# Side-chain replacements in a minibinder against a DUF3168 protein

The target was a DUF3168 domain-containing protein from Streptomycetaceae.

Target sequence: MTIPTSTAPAARKYLFAQITQQITEDPLSSRSSLLIAYDDIGTDAEDDVIIVGSVTRQFGVNSMVGSGGGGWLDERYNIAVTIDVFRGGDDPAAVFDRACLLLDQVCAIVRADPTLGGAVLTARPMTSQTEGEWDPDASGRHSVVNLDIECYARI

Starting binder: SEELRELAERVLENGAQLAENEGKLVKAKAEAKKVEAEVKAAGNPSEAQKEKRLRARDVHGKTSMVVFHKAIFVQSLVNELIAALS

Modelled complex:
Amino acid sequence: MTIPTSTAPAARKYLFAQITQQITEDPLSSRSSLLIAYDDIGTDAEDDVIIVGSVTRQFGVNSMVGSGGGGWLDERYNIAVTIDVFRGGDDPAAVFDRACLLLDQVCAIVRADPTLGGAVLTARPMTSQTEGEWDPDASGRHSVVNLDIECYARI
Amino acid sequence: SEELRELAERVLENGAQLAENEGKLVKAKAEAKKVEAEVKAAGNPSEAQKEKRLRARDVHGKTSMVVFHKAIFVQSLVNELIAALS
């Protein structure tokens, strides 16, 4: 008998697919510069990056049937989504505004389907904004947003 | 187990990639710093100098982005390995 498998792979794949289909390049940029990555950014980046990343999870068991019957497995986990916007130049407002727009779009995808294609019972965005400059010597600006998608599923 | 060995190999492979990109970042940072100094010294930079600065900033910024997110990914693999060993 196989132990029930986690819902996180399906939830993450759905989120990645929807982000890829729905989120578009910056119309104010003269070049296509949007990378949507699954877990690993790889070796090259674009001006706009969205990483559908790691899952932090804890399995639980909630037996609704006595000790001699079956139960179910509760899963609670976060899917980390990182947004990173970089522009060469000194316009921190433009970078921040673009990062916020991307954040809003990811949140809208989750709110439009809080079951993530039926992979979970509920999913909701929990926003965390982290301001950062990678290197003050770079003469460019970036904004990094870390977003957790809190997921609850019953297997 | 085979799963544990494969995870350890992923940690090592991605750690090596991170180190390689950290080396690229050192070089990209030095080049960007040099070009910024050249443009500042020019006072009225040519179009060729402005283009060179833009490319150097782009390489530095994007290499920095790769290193930053790759380090996070490597840490997540390490955490997964630690969990599998416990």

All structures and binding outcomes here were computed, with no laboratory measurement behind them.

## Round 1: F73->M

F73, in the binder's second helix, lay against the target's loop residues D39 and D40. Here is what F73->M did: it lowered predicted affinity.

Methionine reached D40 but not D39, suggesting that the broad ring covered this loop better. The starting design remained the running best.

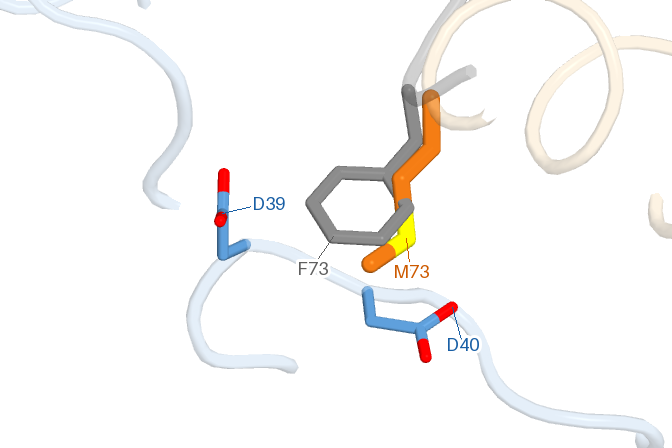
F73->M beside target D39 and D40, with the old side chain gray, the new one orange and target residues blue. Throughout, dashed lines are the polar contacts of just the one model drawn; a bond that most other predictions lack is treated as absent in the text.

## Round 2: K62->N

The binder's K62, also in the second helix, rested along target A45, E46 and D47 and formed a salt bridge with D47. Modelled binding was greatly diminished by K62->N.

No reliable bound arrangement emerged. Short, neutral asparagine probably lacked the reach and charge this acidic loop favors, so lysine stayed.

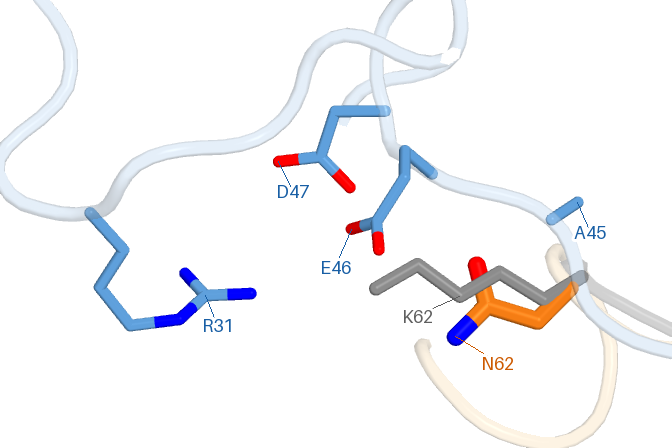
K62->N, overlaid on the earlier design's pose, with target R31, A45, E46 and D47.

## Round 3: M65->Y

The binder's M65 nestled among target I41, A45, V49, D84 and F86. With M65->Y introduced, predicted affinity fell steeply.

The variant could not be placed with confidence. A rigid tyrosine ring may not fit where flexible methionine could bend between its neighbors. Methionine was retained.

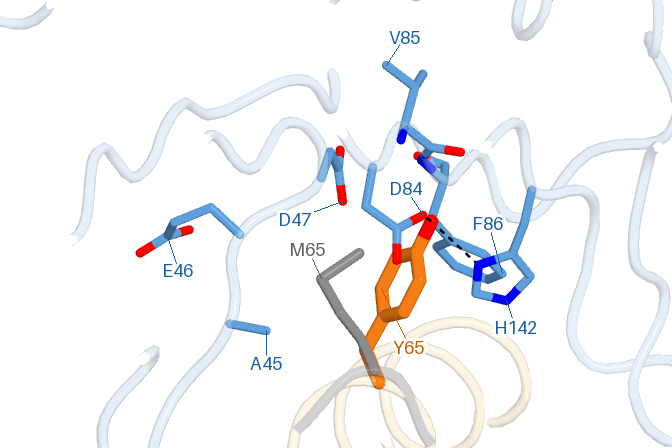
M65->Y with target A45, E46, D47, D84, V85, F86 and H142.

## Round 4: F68->W

F68, in the binder's second helix, had no consistent contact with the target. For predicted binding, F68->W was essentially inconsequential.

Tryptophan only grazed target E133, so its extra surface apparently found little use. The binder's R57 gained a hydrogen bond to the backbone of target G88, without evident benefit. The replacement was not kept.

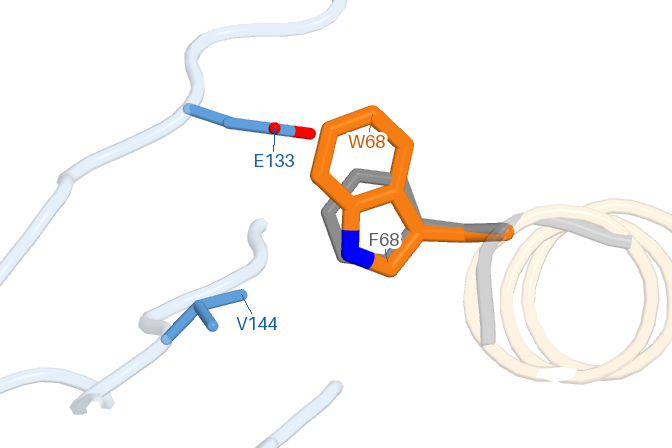
F68->W near target E133 and V144.

## Round 5: H69->L

The binder's H69 sat against target I41, I51 and D84, hydrogen-bonding to D84. The computed verdict on H69->L was lower affinity.

Leucine met the hydrophobic I41, V49 and I51 but could not hydrogen-bond to D84, which probably explained the decline. The binder's K62 also lost contact with target A45. Histidine stayed.

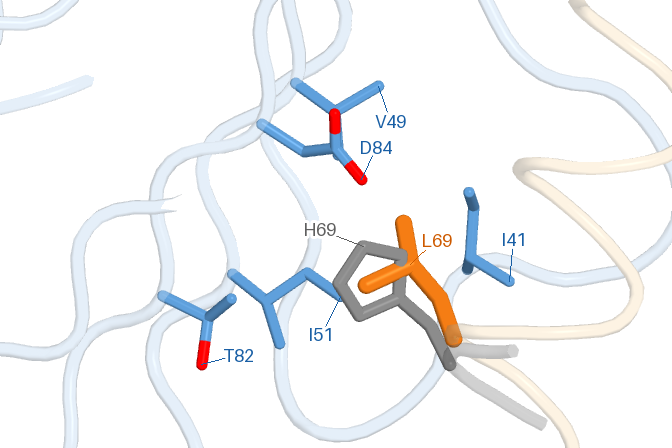
H69->L among target I41, V49, I51, T82 and D84.

## Round 6: S64->M

S64, in the binder's second helix, just brushed target W134. With S64->M, the binder's predicted hold tightened.

Methionine lightly touched target S139 and H142, and the binder's R57 gained the hydrogen bond to target G88. That bond had not helped in round 4, so these contacts explained little; the longer side chain may have filled spare room. This variant became the running best.

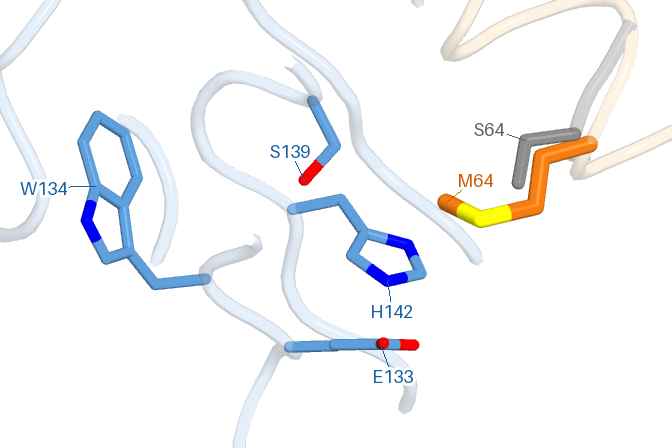
S64->M with target E133, W134, S139 and H142.

## Round 7: H69->L

In the binder now carrying M64, H69 contacted target I41 and I51 and hydrogen-bonded to D84. Here H69->L lowered predicted affinity sharply.

Leucine touched I41, V49, I51 and D84, while binder F68 reached target V144 and binder K70 settled against target D40. However, the hydrogen bonds from position 69 to D84 and from binder R57 to target G88 both disappeared. Extra packing seemingly could not substitute for polar pairing, and the variant was dropped.

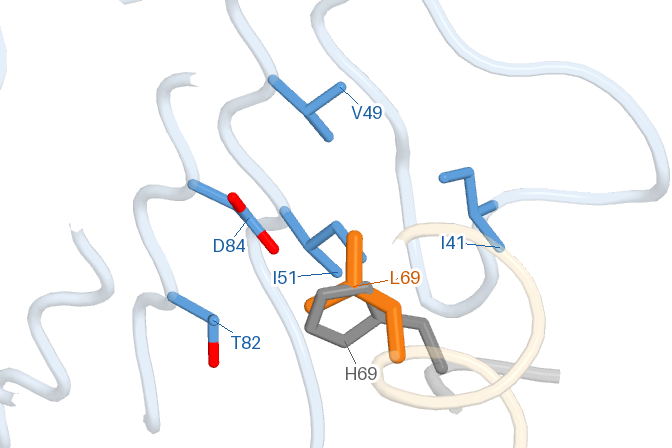
H69->L with target I41, V49, I51, T82 and D84.

## Round 8: N21->L

N21, in the binder's first helix, made glancing contact with target T43. Modelled binding was largely unaffected by N21->L.

Leucine leaned more fully on T43, and binder V66 picked up target I41. These additions were perhaps too small to matter, and the running best kept asparagine.

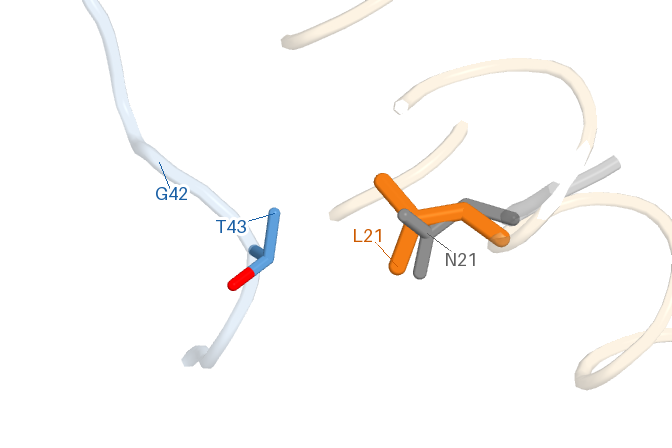
N21->L beside target G42 and T43.

## Round 9: H69->F

The binder's H69 still joined contact with target I41 and I51 to its D84 hydrogen bond. With H69->F introduced, computed affinity dropped a long way.

No dependable complex was obtained. Phenylalanine has a ring but lacks histidine's nitrogens, so it would probably leave D84 without its partner. Histidine remained.

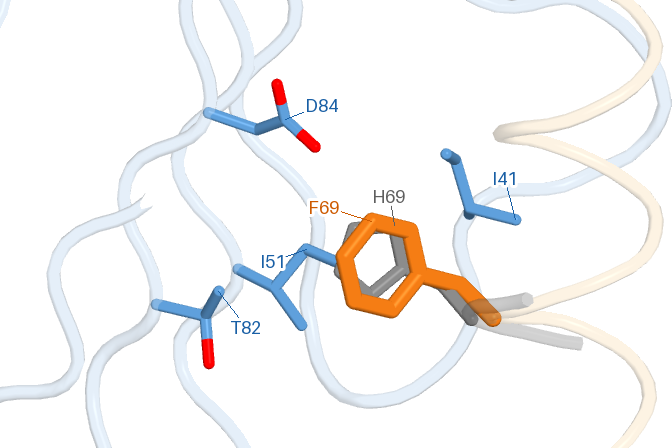
H69->F with target I41, I51, T82 and D84.

## Round 10: R53->Y

R53, in the binder's second helix, made no lasting target contact. For predicted binding, R53->Y was harmful.

Tyrosine made none either, but nearby binder R57 lost its hydrogen bond to target G88. The cause may have been indirect, such as a shifted pose or the loss of positive charge facing an acidic target. Arginine was retained.

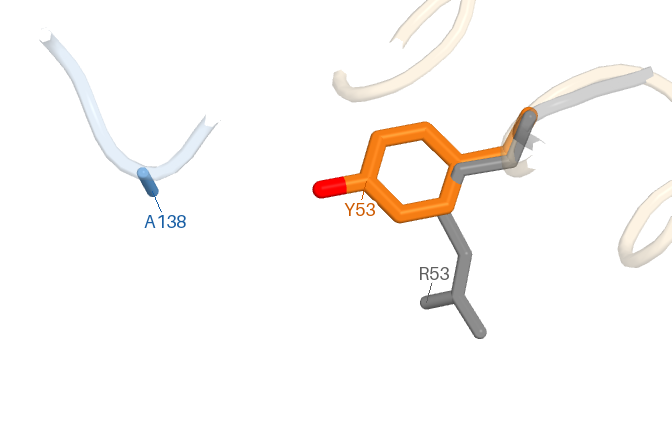
R53->Y near target A138, with the old binder overlaid on the new pose.

## Round 11: A32->Y

A32, in the binder's first helix, skimmed target D137 and A138. The prediction for A32->Y came back as weaker binding.

Tyrosine lay against target S139, binder H60 hydrogen-bonded to that serine, and binder D58 no longer sat near the like-charged target D47. Yet binder R57 lost its bond to target G88. The bulky ring may have nudged the binder out of position, and alanine stayed.

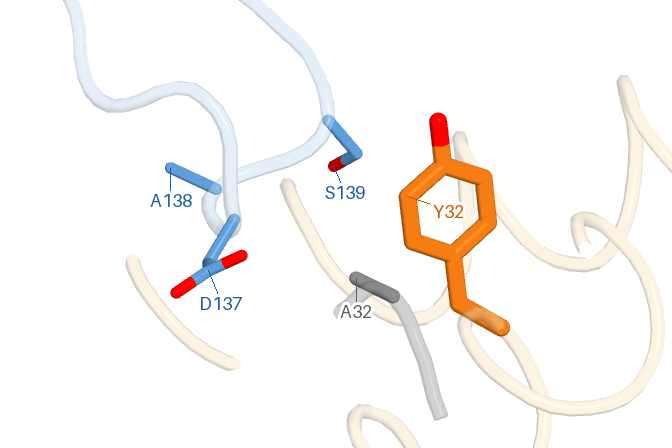
A32->Y beside target D137, A138 and S139.

## Round 12: K62->R

The binder's K62 ran along target A45, E46 and D47, pairing its charge with D47. With K62->R, the modelled hold on the target loosened.

Arginine formed salt bridges with both E46 and D47 but retained packing only against A45. Together with round 2, this suggested that lysine's fit along the loop mattered as well as its charge. The replacement was discarded.

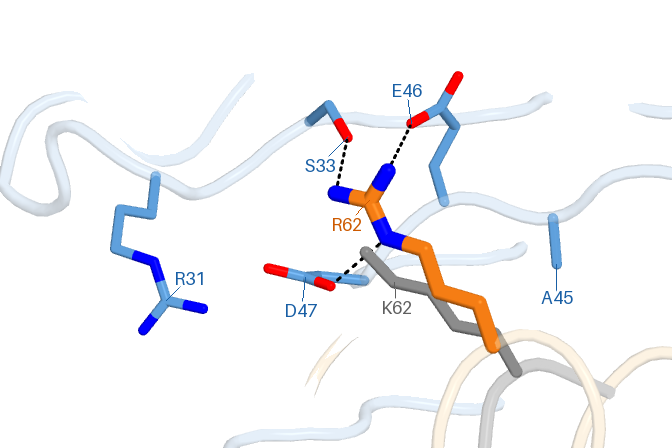
K62->R with target R31, S33, A45, E46 and D47.

## Round 13: H60->Y

H60, in the binder's second helix, rested against target S139. Here is what H60->Y did: it raised predicted affinity.

Tyrosine spread across target D135, A138 and S139 and hydrogen-bonded to D135. The binder's K33 also gained a salt bridge with D135 and contact with A138. A longer ring tipped with a hydroxyl probably suited this loop by offering both surface and a partner for the aspartate. Y60 joined M64 in the running best.

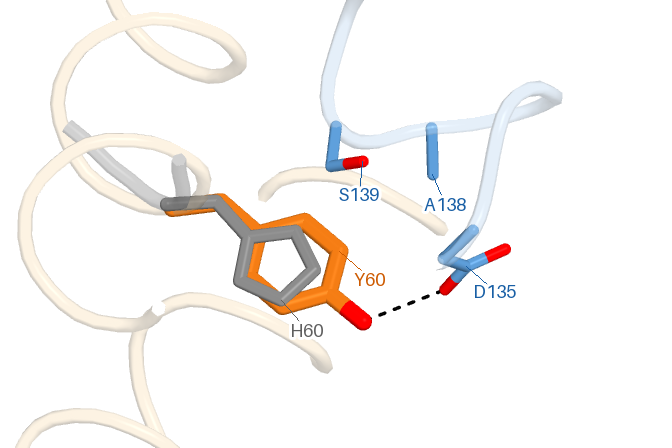
H60->Y with target D135, A138 and S139.

## Round 14: E36->L

E36, in the binder's first helix, lay against target D137 and A138. Computed binding was diminished by E36->L.

Leucine kept only D137. Binder R57 and V66 gained contact with target A138 and A45, respectively, while binder Q17, K33 and L54 lost target T43, A138 and G88. Such scattered changes suggested a shifted fit that outweighed any benefit of removing a negative charge near D137. Glutamate stayed.

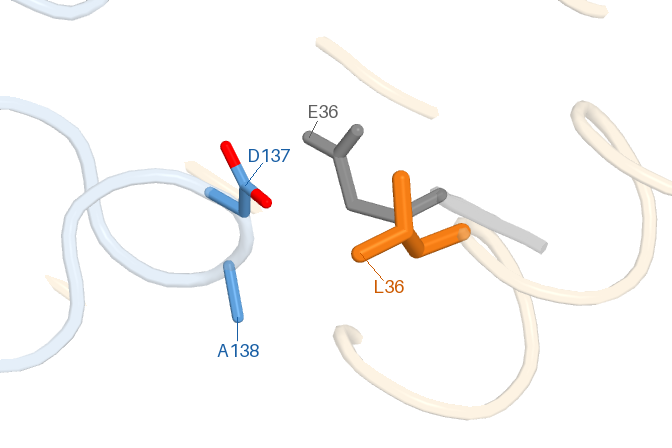
E36->L beside target D137 and A138.

## Round 15: H69->F

In the binder carrying Y60 and M64, H69 touched target I41, I51 and D84 and hydrogen-bonded to D84. With H69->F introduced, predicted affinity fell.

Phenylalanine contacted I41, I51, T82 and D84, and binder M65 gained target I41. The hydrogen bond was missing, as with leucine, again pointing to a need for a polar partner at D84. The running best stood.

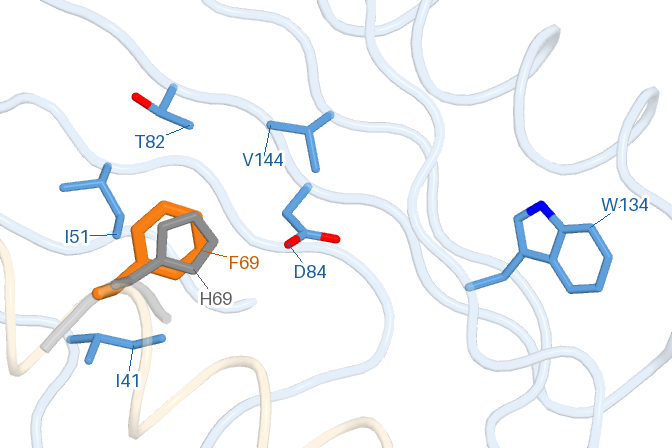
H69->F among target I41, I51, T82, D84, W134 and V144.

## The overall best: H60->Y/S64->M

The best design carried H60->Y/S64->M and was predicted to bind far better than the start, with a confidently modelled interface. In this complex, binder M64 and F68 both rested against target W134.

Final binder: SEELRELAERVLENGAQLAENEGKLVKAKAEAKKVEAEVKAAGNPSEAQKEKRLRARDVYGKTMMVVFHKAIFVQSLVNELIAALS

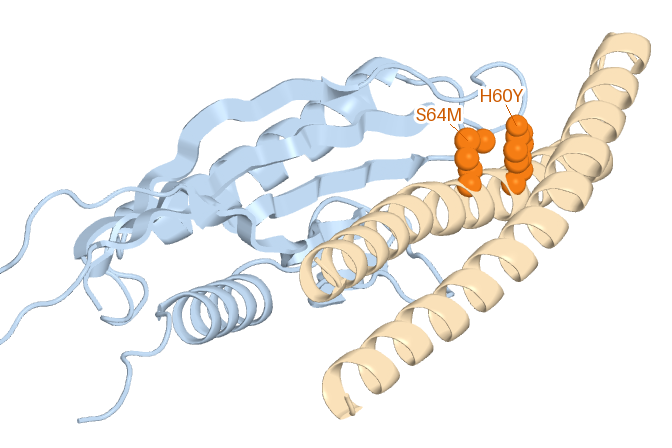
The whole final complex, with the target pale blue, the binder pale orange and the side chains that differ from the start as orange spheres.

## What this target wants from a binder

The predictions favored an interface carried mainly by the binder's second helix. Against the target's strands, they preferred flexible methionine at 65 and histidine at 69, which combined packing with a hydrogen bond to target D84. Along the acidic loop from D39 to D47, they preferred lysine at 62 and phenylalanine at 73. Binder K70 paired with target D40, and binder R57 with target D90 and the G88 backbone, though neither position was varied.

The predicted gains came beside the target's loop from W134 to S139, through methionine at binder position 64 and tyrosine at 60, whose hydroxyl could serve D135. Around that loop, the binder did better keeping small A32, along with E36 and R53.

The predictions argued against a purely hydrophobic side chain at 69, a bulky ring at 65 or 32, and either asparagine or arginine at 62. Added contact alone was a poor guide: it brought no clear predicted gain at 21 or 68, and did not make up for the lost hydrogen bond at 69.